Interviewer: The target is bacterial 6-carboxy-5,6,7,8-tetrahydropterin synthase: MSSATNSSGYKIAVQRDFIAQHYLFGGDWGAENQLHSHHYEVELLLEGETLDQHGYLVDIVDVENALDEIVSRFRDKTLNDVPDFSGLNPSIEHFSRIVCTTLSDRIKASNVSALEVKIWENEIAWAAFRQVRR

The starting minibinder is: RMRERLVRKLEEILEEVRDYFTEEEIDIIREAYIAVLDNPYDPESMEKYLKARAVVAERLLERGVDERLKKGAERLGFSRAVEKAEEELSQ

Co-folded model of the target and the binder:
Amino acid sequence: MSSATNSSGYKIAVQRDFIAQHYLFGGDWGAENQLHSHHYEVELLLEGETLDQHGYLVDIVDVENALDEIVSRFRDKTLNDVPDFSGLNPSIEHFSRIVCTTLSDRIKASNVSALEVKIWENEIAWAAFRQVRR
Amino acid sequence: RMRERLVRKLEEILEEVRDYFTEEEIDIIREAYIAVLDNPYDPESMEKYLKARAVVAERLLERGVDERLKKGAERLGFSRAVEKAEEELSQ
């Protein structure tokens, strides 16, 4: 069975926003090389094929708490100094992977078969990372 | 749209904490939030942000990290102001 066949499933998404700081290194990126702030938006999308006995894919309170823990880790930090970014330019590509993998380890709901984290740093630019579980 | 949502959020938070600040201080906080949103690469935006952070930190210290003010400060993006105030008061 290829992934190109239709799959039916449920999705739920939760969003947060926060301000953090960063700079890019290892090149001449102009203004990006100076410490600056962004308003980030982070969206966690959870997917699964089944619901629990109460009709939910996942306990939404636990999802919100997990996302709030992430926000607390990064909000108002210079991302370059947060250990998760050691040796990495804090691009939204790296950020989305880091957040997605962290949330995948944190959220244990058995009905959830995949997670996707999408991060914006402005109105139009976003990056995402999707992780399949199991 | 992200900008419209974030500006609405800003004004809601400011209304919740307005009684902790003078009108001038509210203007400083608003200006910083908007500057980071609209002009993130302008060094003046970072200066405004740091000024606002200092205002929030001072008020938090004066109020013993009041829970309502703490929550508002974090939602406005000033977690370092909260951390600083909590550290100083725990000594």

Every structure and binding effect discussed here is predicted by computation, not measured.

The first round makes R5K and P40N. Binder R5 forms a salt bridge with target E41, and P40, in a loop, rests against target H38. What happens?

Designer: Predicted affinity decreases sharply, and the binder can no longer be placed with confidence. The shorter lysine may bridge less well, or losing proline may loosen the loop, but the two effects can't be separated. The starting design remains the parent sequence.

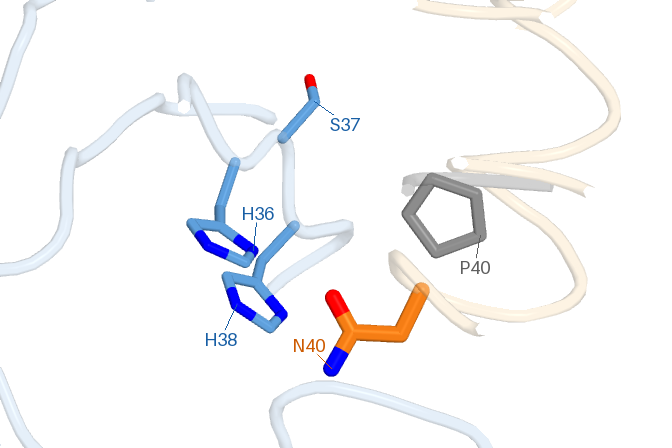
P40N near target H36, S37 and H38, with the old side chain gray, the new one orange and target residues blue. Dashes in these pictures mark polar contacts in a single prediction; the text counts only contacts that most of the models share.

Interviewer: What about Y33W, in helix 2? The tyrosine lies against target I19 and H39, and its backbone hydrogen-bonds to H39.

Designer: Predicted binding is improved, and W33 enters the parent sequence. It touches the same two residues without the hydrogen bond. Its larger ring probably covers the isoleucine and histidine more fully.

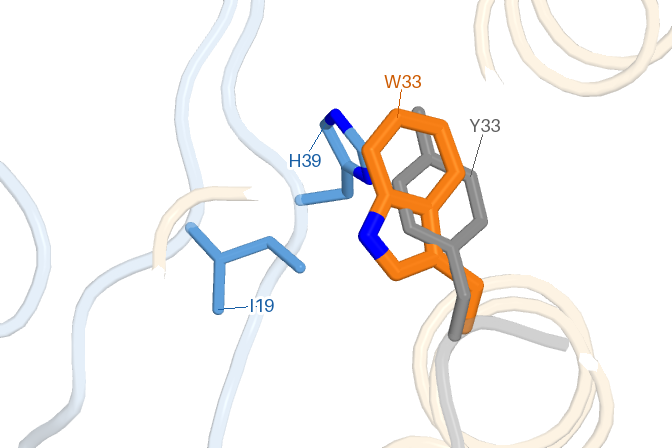
Y33W beside target I19 and H39.

Interviewer: In helix 1, L6 contacts target D17 and H39. How does L6Y fare?

Designer: Predicted binding is essentially unchanged, so L6 stays. Tyrosine keeps both contacts and adds a hydrogen bond to target E41. Binder M2 gains target W120 while binder V36 loses target H39, so gains and losses may cancel.

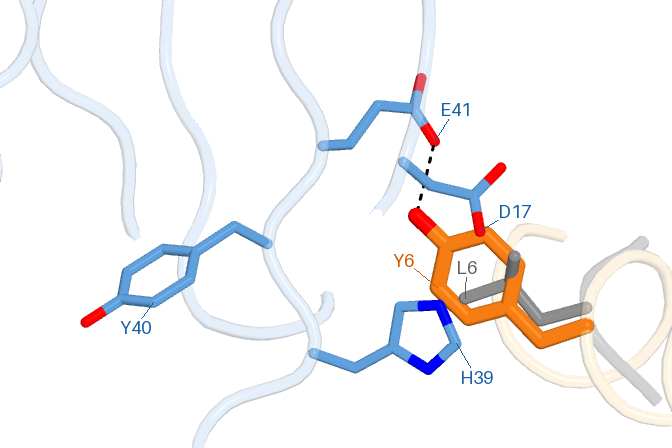
L6Y with target D17, H39 and E41.

Interviewer: Next is R80E, in helix 5. The arginine leans on target D76 and hydrogen-bonds to both D76 and T78.

Designer: The charge reversal is predicted to be harmless, but brings no gain and isn't kept. Glutamate retains the packing and its own backbone's bond to D76. A new salt bridge with target K77 may offset the lost side-chain hydrogen bonds.

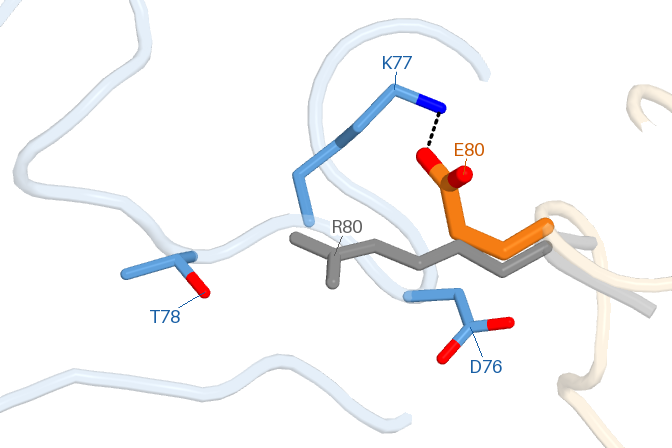
R80E with target D76, K77 and T78.

Interviewer: And R80L at that same site, together with D19E, a helix 1 position with no lasting target contact?

Designer: Predicted affinity increases, and both changes join the parent sequence. Binder E19 still makes no stable contact, while L80 keeps the packing and backbone bond to target D76. Arginine's side-chain bonds seem dispensable, but the contacts don't explain the gain or show which change supplies it.

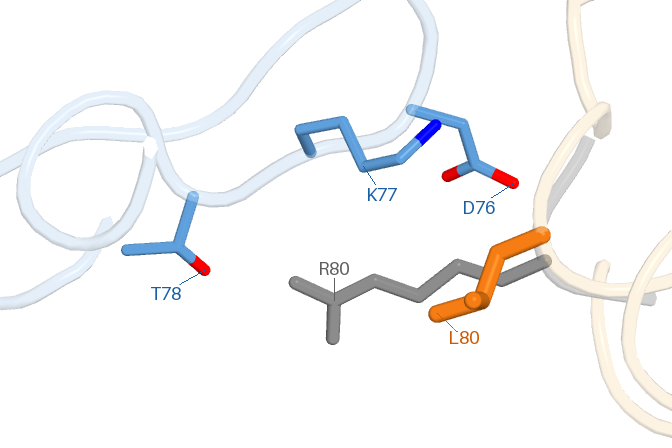
R80L with target D76, K77 and T78.

Interviewer: Round six pairs M2V with R5M in helix 1. M2 nestles against target N122 and E123, with a backbone bond to E123, and R5 bridges to target E41.

Designer: By the model, this variant is far less likely to bind, and it is dropped. V2 only grazes target E41, M5 has no regular partner, and binder R3 loses its backbone bond to target E123. A short, branched valine and the missing positive charge may together unseat this end of the helix.

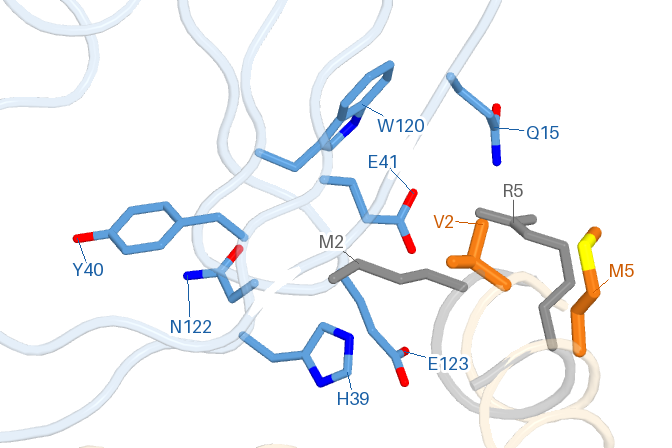
M2V and R5M near target E41, W120, N122 and E123.

Interviewer: How about R3N with Y41S? R3 makes that backbone bond. The binder's loop residue Y41 touches target A31, E32, H36 and H38, and hydrogen-bonds to E32.

Designer: The pair is expected to hurt, so neither is kept. N3 preserves the bond and adds packing against E123, and binder M2 gains target W120. S41 still bonds to E32 but loses the ring's packing. That loss is the likelier cause, though no variant isolates it.

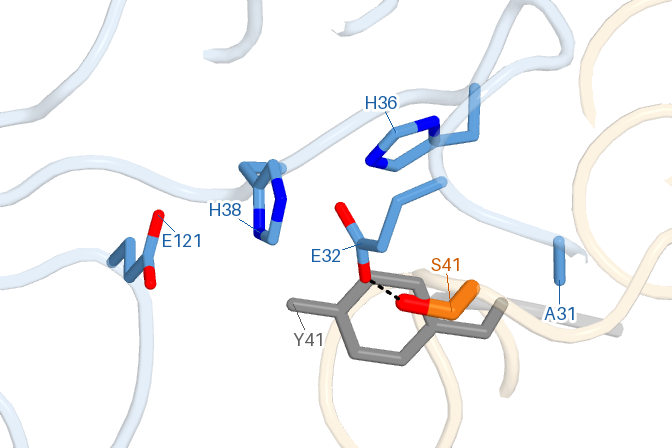
Y41S among target A31, E32, H36 and H38.

Interviewer: The binder's first residue only brushes target E123. What does R1G do?

Designer: It leaves predicted affinity about the same and isn't adopted. Glycine brushes E123 too, suggesting that the arginine side chain contributes little.

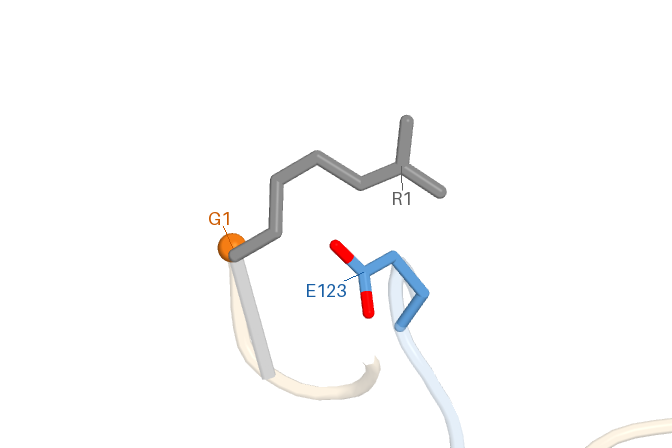
R1G near target E123.

Interviewer: And S45A, in helix 3, where serine has no consistent contact with the target?

Designer: That is predicted to be neutral, and S45 stays. Alanine finds no partner either, so the hydroxyl probably matters little to the interface.

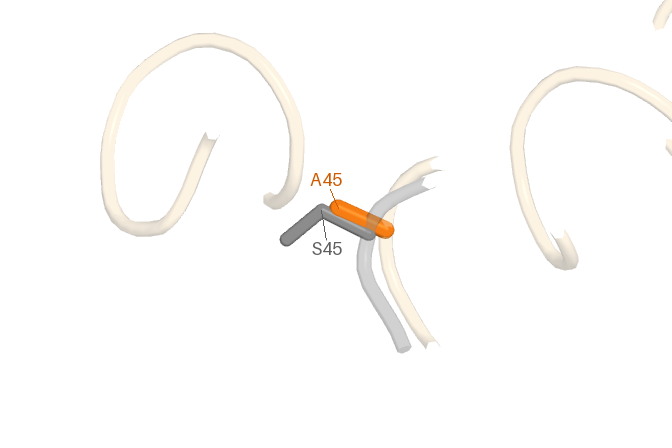
S45A, with no target residue close enough to draw.

Interviewer: Round ten combines R1G, beside target E123, with A35M. That alanine, in helix 2, makes no sustained target contact.

Designer: Together they are predicted to be helpful, and both enter the parent sequence. G1 still skims E123, M35 doesn't engage the target, and binder P40 eases away from target H38. Since R1G alone is neutral, A35M or the combination seems responsible. The contacts don't reveal why.

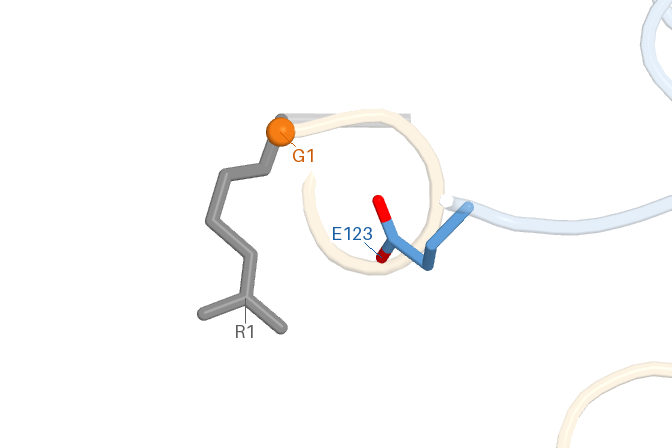
R1G beside target E123.

Interviewer: Then come G1E and P40A. G1 lightly touches target E123, and P40 now just grazes target H36, S37 and H38.

Designer: Predicted binding is reduced, and the parent sequence stands. E1 puts a negative charge near E123, while A40 grazes only H36 and S37. Charge repulsion, a more flexible loop or both could be responsible.

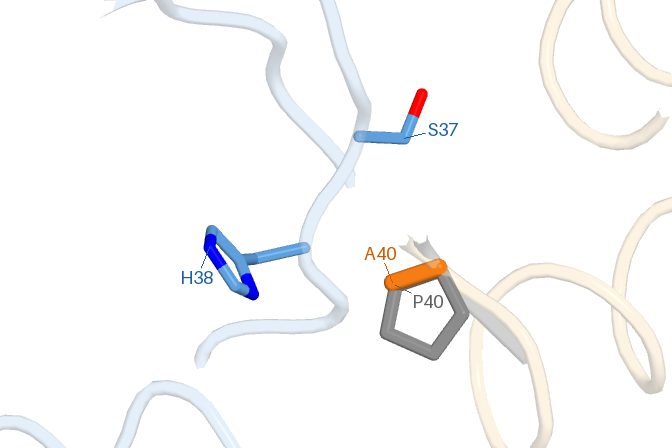
P40A near target S37 and H38.

Interviewer: What of L6M with K9R, both in helix 1? L6 touches target D17 and H39, and K9 lies against D17 in a salt bridge.

Designer: Predicted affinity decreases greatly, so both are discarded. Those contacts all survive, and M6 adds target E41, though binder L80 loses a contact it has with target K77 in the parent sequence. This hardly explains so large a drop. Even chemically similar side chains may fit differently.

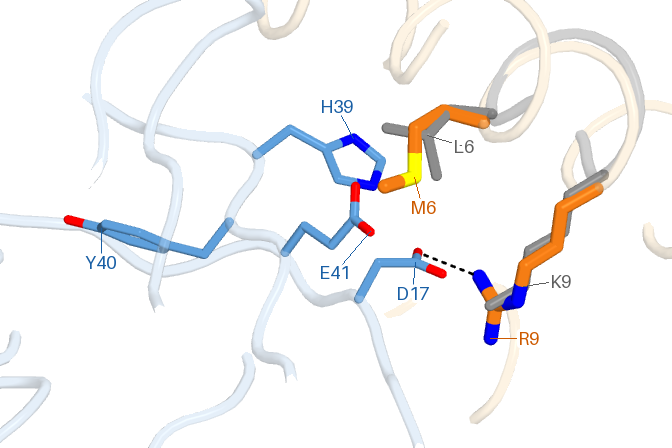
L6M and K9R with target D17, H39 and E41.

Interviewer: The next round makes K9H and S79Q. K9 has its bridge to target D17. S79, in helix 5, touches and hydrogen-bonds to target R75, and its backbone bonds to target D76.

Designer: This pair is predicted to be very harmful and isn't carried forward. Q79 keeps serine's contacts, but H9 scarcely reaches D17, and binder M2 loses a contact with target E41. Histidine is shorter than lysine and mostly uncharged, so the lost bridge is a plausible cause, although glutamine's bulk may contribute.

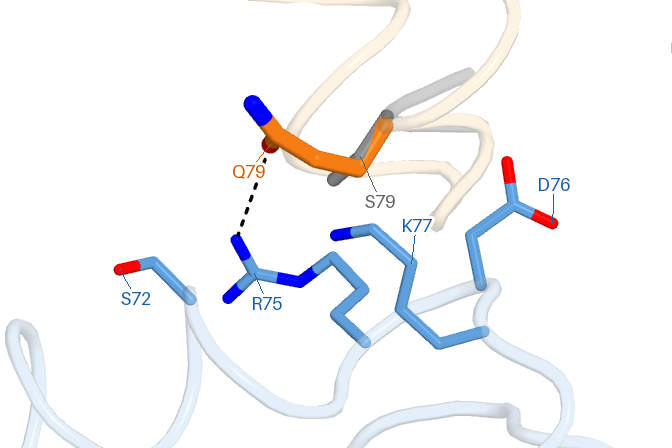
S79Q with target R75, D76 and K77.

Interviewer: What happens with G77H and L80Y? G77, in a loop, has only glancing contact with target R75 and D76. L80 rests on target D76 and K77, with its backbone bond to D76.

Designer: By the model, binding is about as likely as before, so the parent sequence stays. H77 hydrogen-bonds to target D17 and presses against D17, F18, I19 and R75, and binder P40 regains target H38. Y80 keeps only the backbone bond. Gains at one position may balance losses at the other.

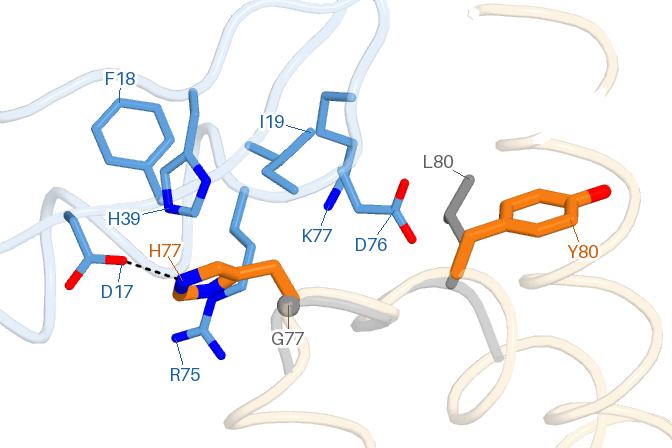
G77H and L80Y with target D17, F18, I19, R75, D76 and K77.

Interviewer: And L37V with E83Q? L37, in helix 2, sits against target H39, while E83, in helix 5, forms a salt bridge with target K77.

Designer: Predicted binding is much reduced, and neither change is kept. V37 still touches H39 and binder P40 regains target H38, but both Q83 and L80 lose K77. Removing the charge may release that lysine, and valine suits helices less well than leucine. Either could matter.

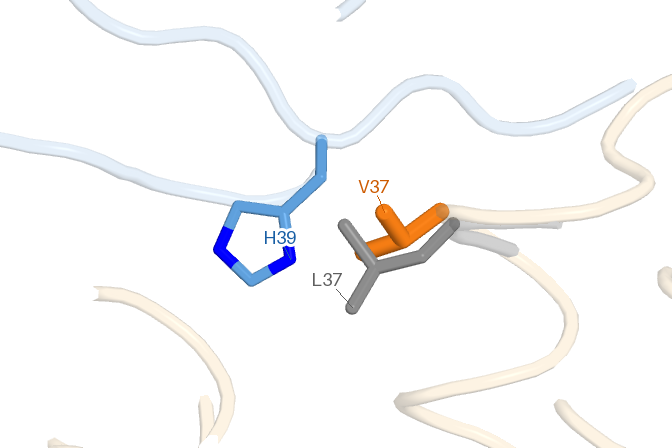
L37V beside target H39.

Interviewer: How do M2E and L37A fare? M2 contacts target E41, N122 and E123, with its backbone bond to E123, and L37 meets target H39.

Designer: They are expected to hurt badly and are dropped. No reliable bound arrangement emerges, so the new contacts are unknown. Glutamate would plausibly be repelled by the two target glutamates, and alanine would cover less of H39.

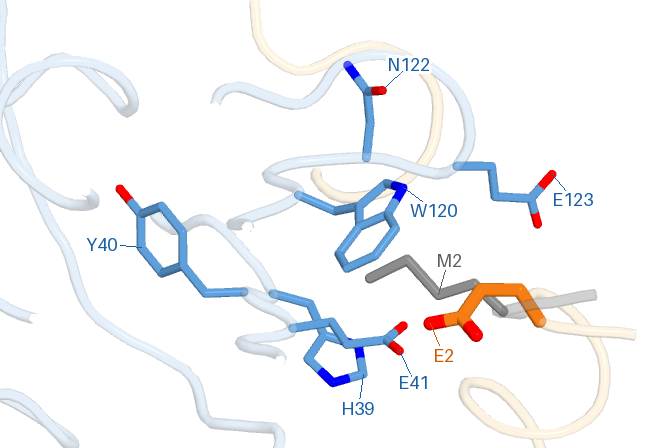
M2E near target E41, W120, N122 and E123.

Interviewer: Which design is best overall?

Designer: The one carrying R1G, D19E, Y33W, A35M and R80L. It has a confidently modelled interface, and its predicted binding is greatly improved over the start.

Its sequence is: GMRERLVRKLEEILEEVREYFTEEEIDIIREAWIMVLDNPYDPESMEKYLKARAVVAERLLERGVDERLKKGAERLGFSLAVEKAEEELSQ

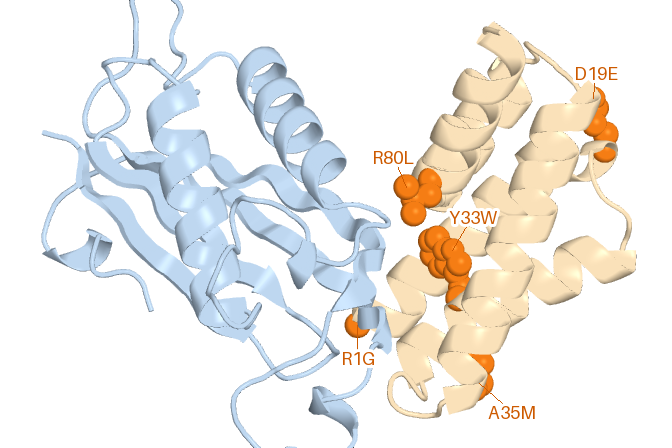
The final complex, with the target pale blue, the binder pale orange and side chains that differ from the start as orange spheres.

Interviewer: So what does this target want from a binder?

Designer: The predictions favor aromatic and hydrophobic side chains over target I19, H36, H38 and H39. Binder W33, V36, L37, Y41, M46 and Y49 cover that surface, and tryptophan at 33 is the only change predicted to help on its own. In helix 1, they favor a long, uncharged M2 beside target N122 and E123, with L6 against target D17 and H39.

Around that patch, they favor complementary charges: binder R5 with target E41, K9 with target D17, and E83 with target K77. Binder R53 also bridges to target D76, though it is never varied. Binder position 80 is more tolerant, keeping its backbone bond with every side chain tried.

The predictions argue against acidic residues near target E123, smaller side chains at binder positions 2, 37 and 41, and replacing R5, K9, P40 or E83, even with similar residues. Those warnings come from paired changes, so individual blame is uncertain. Extra contacts alone don't ensure higher predicted affinity.